Engineer: A tryptophan stands out on the target's last helix, with a second one a turn away. The target is a TrpR-like protein, YerC/YecD, from Candidatus Shapirobacteria: MIKVMQLSKRKVISKTPNQFFNFLYQLVADIRNPREAESLLKDLLKPVELKMVARRLAVVYWLDQNRSYNEIKKGLSVSTATVATLAKQLKEKKGFAIALEKIKAEEWAGRWAQKISHKFKIRP

The starting design is a 67-residue minibinder: EESEEEREKEERIREAAMRVRRKLRAFILDQLEEGEISAEEAERMDRKVFREVEEMLRFFLEAVRAQ

Modelled complex:
């Protein structure tokens, strides 16, 4: 009886099965538009968690724009340690480089769409 | 005759053009759904957008191939 109760308490400490990480990765790869992504992210993440994820991306974006650490700290309310960690990650790993490439492509497309919409009086 | 590097740049330019076209189509659809333009006007705008994006695409592809 005592052993069974101890095992029950330890089973409360669980880890996420690998299959759900794979579901998450595949789900992100399957998203087709920003409206769908917004709905999913808002259901998966609490508001504070989503804000933290967006802030990490903003730090990386400003680092890529060659803003100073001091400028980033003040503008985004993050520590020097956070900026340094993200700068190292951007330099050494591929995830943020992929994100920046996609963000820049979308920004470029936005500028052209704006020009063309004005030419043909298409409201953005 | 085309290098692998040149082919990759051309593919990125084509992807960029598709992004531009998608954004412009969304603008047109929004105006149609709000009743600001007719279906005929939306089709006419879409054809103009298609031509303009194709001109932009050709311009950038020619620039890559020239150098």
């Amino acid at each position: 009886m005592i052993k069974v109760m101890q095992l029950s308490k330890r089973k409360v400490i669980s880890k996420t099965p690998n299959q759900f990480f794979n579901f998450l990765y595949q789900l992100v790869a399957d998203i087709r538009n920003p409206r769908e992504a917004e709905s999913l992210l808002k259901d998966l993440l609490k508001p504070v968690e989503l804000k933290m994820v967006a802030r990490r991306l903003a730090v990386v974006y400003w680092l890529d724009q060659n803003r100073s650490y001091n400028e980033i700290k003040k503008g985004l309310s993050v520590s020097t340690a956070t900026v340094a960690t993200l700068a190292k990650q951007l330099k050494e790993k591929k995830g943020f480089a992929i994100a920046l490439e996609k963000i820049k492509a979308e920004e470029w497309a936005g500028r052209w769409a704006q020009k063309i919409s004005h030419k043909f009086k298409i409201r953005p | 005759e085309e290098s692998e590097e040149e082919r990759e740049k051309e593919e990125r330019i084509r992807e960029a053009a598709m992004r531009v076209r998608r954004k412009l189509r969304a603008f047109i659809l929004d105006q149609l759904e709000e009743g600001e333009i007719s279906a005929e006007e939306a089709e006419r705008m879409d054809r103009k957008v298609f031509r303009e994006v194709e001109e932009m695409l050709r311009f950038f592809l020619e620039a890559v191939r020239a150098q």

How do they meet?

Analyst: Every structure and binding effect here is computed, and none is measured. Two binder helices lie against the target's C-terminal end. The first runs from the target's W108 and W112, past A109 and A113, to the tail around I122 and R123. The second covers the tryptophans, I116 and F120.

Engineer: What does E36->A do, in the loop between the binder's helices?

Analyst: It is predicted to impair binding. E36 only grazes the target's R123, and the alanine candidate has no reliable placement on the target. Losing a negative charge near that arginine may matter, though so faint a contact explains little. The starting design remains the current lead.

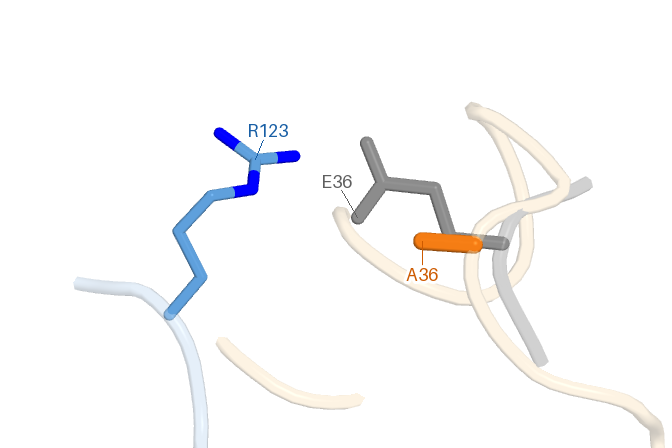
E36->A near the target's R123, overlaid on the earlier pose, with the old side chain gray, the new one orange and target residues blue. These views use one predicted model apiece and draw its polar contacts as dashes; the text goes by what most predictions agree on, which may be fewer bonds.

Engineer: And R19->Y, V20->F and K23->M together, on the first helix?

Analyst: That combination is computed to be strongly unfavorable. The binder's R19 and K23 both form salt bridges with the target's E106, while V20 fits against A109, W112 and A113. The changes remove both positive charges and add bulk, and no trustworthy pose emerges. The blame cannot be divided from this candidate alone.

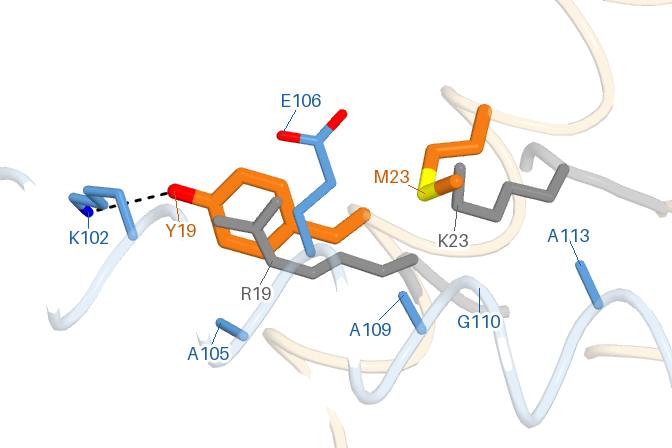
R19->Y and K23->M beside the target's K102, A105, E106, A109, G110 and A113.

Engineer: How about R19->Q and V20->P, with F60->A on the second helix?

Analyst: These are predicted to impair binding severely. Glutamine lacks the charge to pair with the target's E106, proline tends to disrupt a helix, and alanine removes the ring that lies against W108 and W112. Any of these could contribute, and the candidate's position on the target is uncertain.

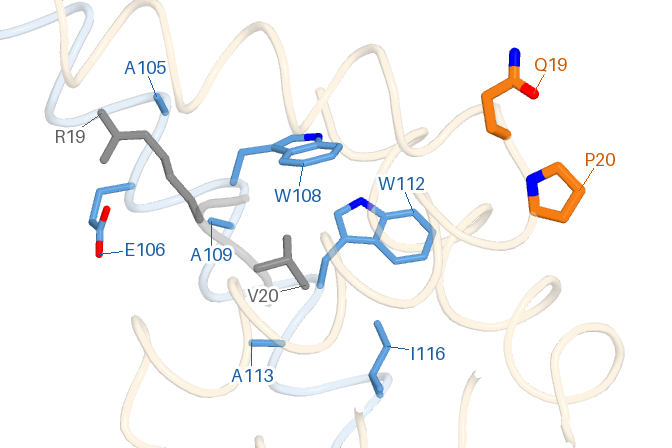
V20->P and R19->Q overlaid on the earlier pose, with target residues including E106, A109, W112 and A113.

Engineer: What happens with R19->Y alone?

Analyst: By itself it is computed to be highly unfavorable. The arginine lies across the target's A105 and A109 and pairs with E106, despite the nearby positive charge of K102. Tyrosine yields no dependable pose, perhaps because a rigid, neutral ring cannot replace a flexible chain with a charged tip.

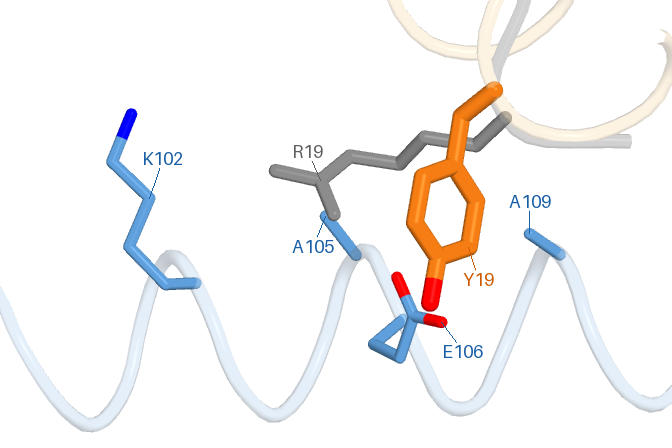
R19->Y overlaid on the earlier pose, beside the target's K102, A105, E106 and A109.

Engineer: K23->R keeps the positive charge. How does it fare?

Analyst: The swap is predicted to impair binding. The lysine runs over the target's A109, G110 and A113 and pairs with E106. Arginine's broader tip may fit that close approach poorly, but its placement is too uncertain to tell. Charge alone does not appear sufficient, and K23 stays.

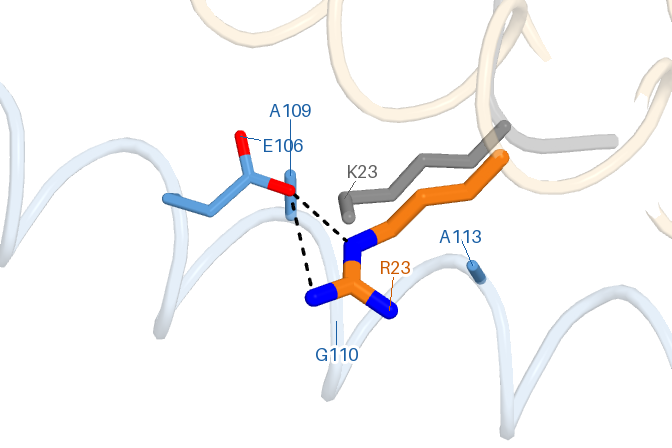
K23->R with the target's E106, A109, G110 and A113.

Engineer: What about A16->V, earlier on the same helix?

Analyst: This is predicted to improve binding. Alanine touches only the target's W108, whereas valine also reaches A105, A109 and W112. Its extra methyl groups plausibly fill a nonpolar hollow beside the tryptophans. The binder's M56 loses touch with W108, but the candidate still becomes the current lead, and V16 carries forward.

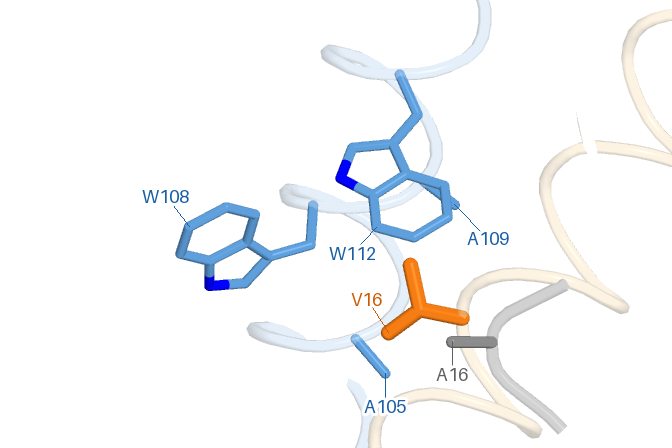
A16->V with the target's A105, W108, A109 and W112.

Engineer: On that background, what do E15->F and F27->L in the first helix do with E52->K in the second?

Analyst: Together they are computed to be roughly neutral. F15 trades a salt bridge with the target's K102 for packing against A105. Position 27 shifts its contact from P124 to I122. K52 still touches I116 and adds F120, but now faces K119 with a like charge instead of a salt bridge. The binder's R19 also moves away from K102, A105 and A109. Gains and losses may cancel, and none of these changes is kept.

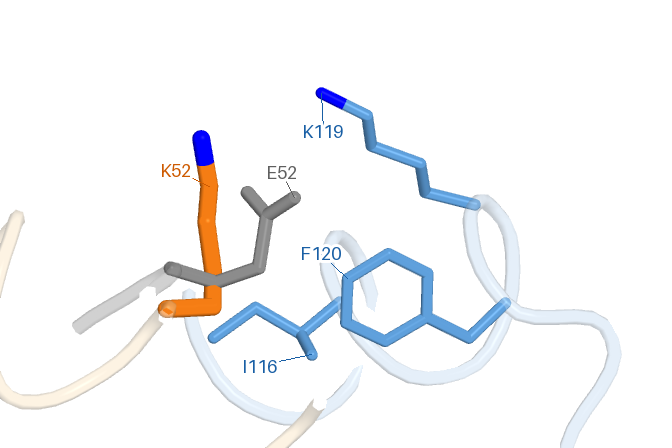
E52->K with the target's I116, K119 and F120.

Engineer: And E52->D on its own?

Analyst: A large impairment of binding is predicted, with no reliable pose. Glutamate lies along the target's I116 and pairs with K119. Aspartate keeps the charge but is a carbon shorter and less suited to helices. Since the candidate with lysine here holds level, reach or helix stability may matter more than charge, although that lysine comes with other changes.

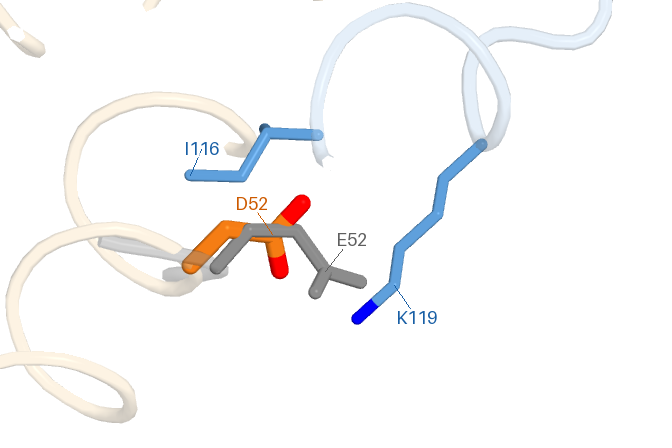
E52->D with the target's I116 and K119.

Engineer: What does V20->F do without other changes?

Analyst: It is computed to be very unfavorable. Valine sits against the target's A109, W112 and A113, where the helices come close. A phenyl ring probably needs more room than that. With no credible pose for this candidate, crowding remains an inference.

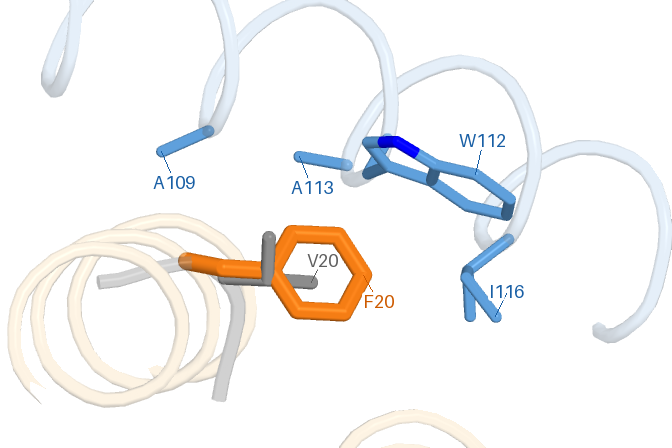
V20->F with the target's A109, W112, A113 and I116.

Engineer: How does M56->I turn out, on the second helix?

Analyst: Isoleucine is predicted to impair binding. It keeps methionine's contact with the target's W112 and adds I116, so the contacts do not explain the decline. A stiff, branched side chain may settle less well here than a flexible one. The current lead keeps M56.

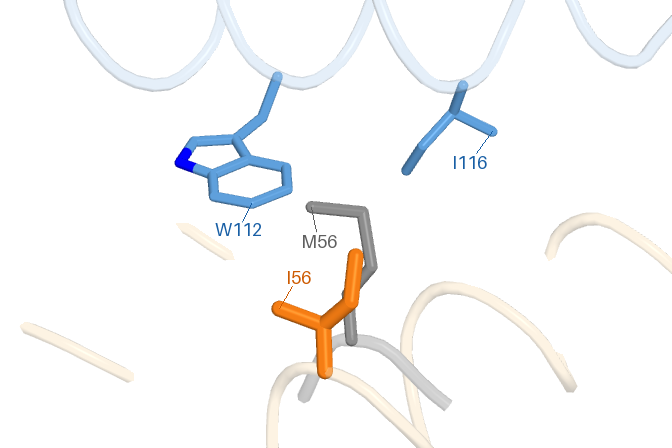
M56->I with the target's W112 and I116.

Engineer: What about E15->I, V16->A and L24->N, all on the first helix?

Analyst: The set is computed to be markedly unfavorable, and its placement is unresolved. It removes the salt bridge to the target's K102, undoes the valine beside the tryptophans, and puts a polar amide where leucine meets A113, I116 and S117. Poorer nonpolar packing is a reasonable suspicion, but no change is isolated.

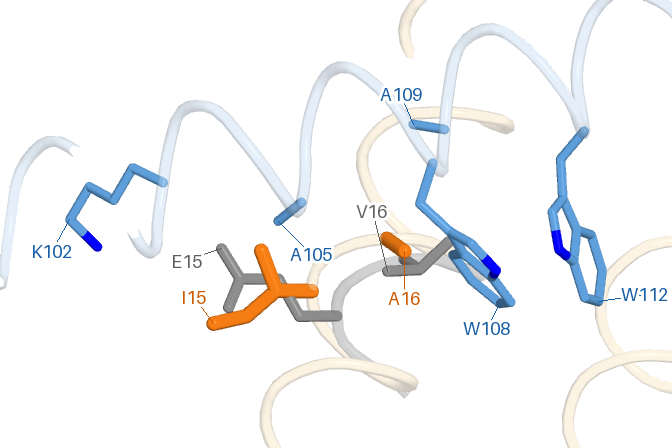
V16->A and E15->I with the target's K102, A105, W108, A109 and W112.

Engineer: R19->E reverses a charge. What follows?

Analyst: The reversal is predicted to impair binding greatly, leaving no dependable pose. Glutamate could in principle suit the target's K102, but it replaces arginine's attraction to E106 with likely repulsion. Taken with the tyrosine result, this suggests that pairing with E106 and covering A105 and A109 outweigh the drawback of sitting near K102.

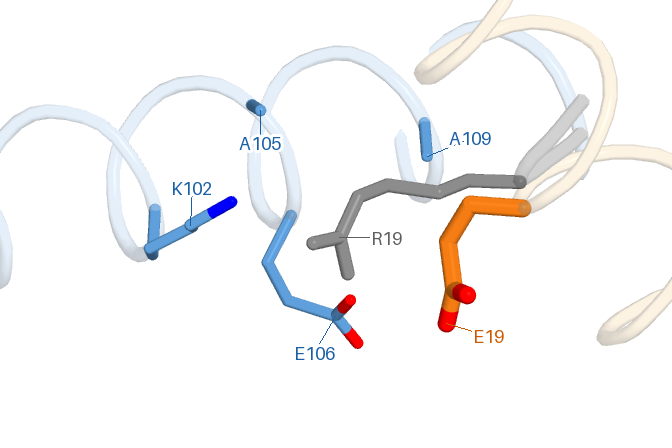
R19->E with the target's K102, A105, E106 and A109.

Engineer: And F60->Y, toward the end of the second helix?

Analyst: That change is computed to be favorable. In the current lead, phenylalanine touches only the target's W112, while tyrosine meets both W108 and W112. It preserves the aromatic ring and adds a hydroxyl, which may suit the edge of the interface, though no hydrogen bond to the target appears. This candidate takes over as the current lead, with V16 and Y60.

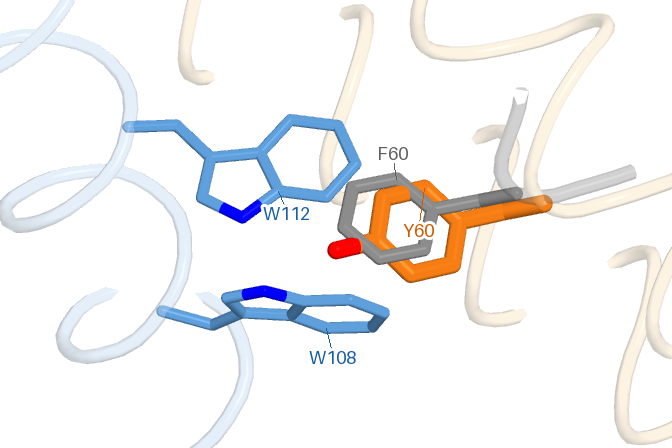
F60->Y with the target's W108 and W112.

Engineer: What comes of E15->R, I28->F and E34->Q, spread along the first helix?

Analyst: They are predicted to impair binding heavily. In the current lead, E15 pairs with the target's K102, I28 rests against I122, and E34 pairs with R123. The candidate removes those salt bridges and enlarges the side chain facing I122. Its pose is unreliable, and the individual effects cannot be separated.

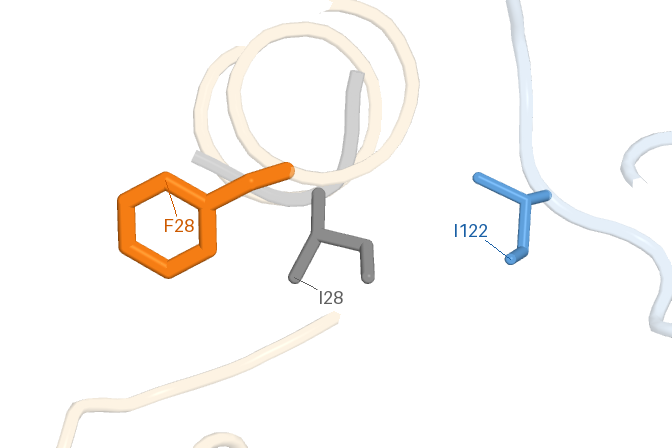
I28->F overlaid on the earlier pose, beside the target's I122.

Engineer: How about just E15->D?

Analyst: Predicted binding is essentially unchanged. Glutamate touches the target's K102 and forms a salt bridge with it, whereas the shorter aspartate only brushes K102 and A105. That bridge therefore seems dispensable, consistent with the level result for the candidate carrying F15. The current lead stays as it is.

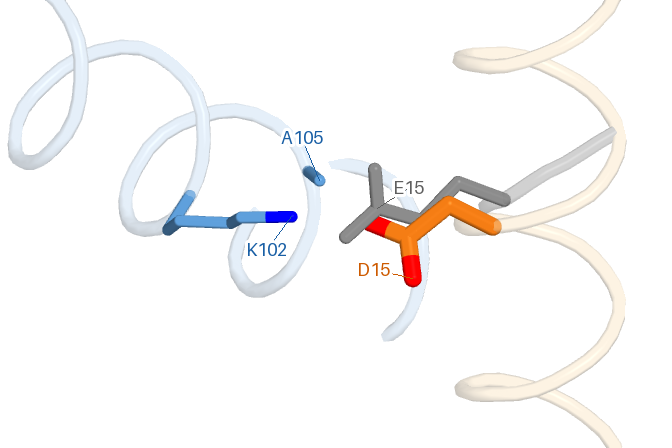
E15->D with the target's K102 and A105.

Engineer: What about R12->F, V20->A and R25->K, again on the first helix?

Analyst: This combination is predicted to improve binding. F12 gives up arginine's salt bridge with the target's E101 and lies against K104, A105 and W108. A20 keeps A109 and W112 but loses A113, and position 25 has no steady target contact either way. The binder's V16 and A17 pick up contact with W112, while I13 leaves W108 and E15 leaves K102. The new ring may extend the nonpolar patch, and alanine may let the helix settle closer, but neither can be credited separately. All three changes enter the current lead.

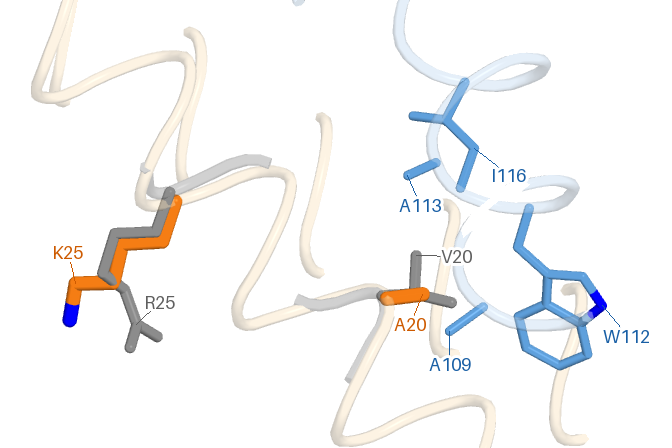
V20->A and R25->K, with the target's A109, W112, A113 and I116.

Engineer: Which design is best overall?

Analyst: That last candidate, which carries R12->F, A16->V, V20->A, R25->K and F60->Y. It is computed to be far more favorable than the start, with a confidently modelled interface. Its sequence is: EESEEEREKEEFIREVAMRARRKLKAFILDQLEEGEISAEEAERMDRKVFREVEEMLRFYLEAVRAQ

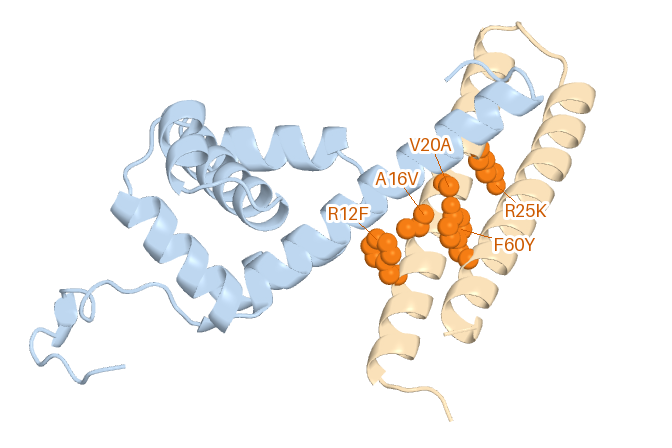
The final complex, with the target pale blue, the binder pale orange and side chains that differ from the start as orange spheres.

Engineer: So what does this target want from a binder?

Analyst: The predictions favor nonpolar cover around the target's W108 and W112. That means valine at binder position 16, a small side chain at 20, methionine at 56 and tyrosine at 60, which touches only W112 in the final model. Phenylalanine at 12 fits this pattern, although its own effect is not isolated. The binder's R19 and K23 supply positive charges for the target's E106.

Farther along, the binder's L24 covers A113 and I116, and E52 has the reach to meet I116, K119 and F120. At the target's tail, the binder's F27, I28 and M45 provide nonpolar contact with P124 or I122. Its Q31 hydrogen-bonds to the backbone of R123, and E34 and E36 pair with that arginine's side chain.

The predictions argue against a bulky ring at 20, tyrosine or glutamate at 19, and alanine at 36. They also caution against assuming that similar residues are interchangeable: K23->R, E52->D and M56->I are all computed to be unfavorable, whereas position 15 tolerates the shorter acid.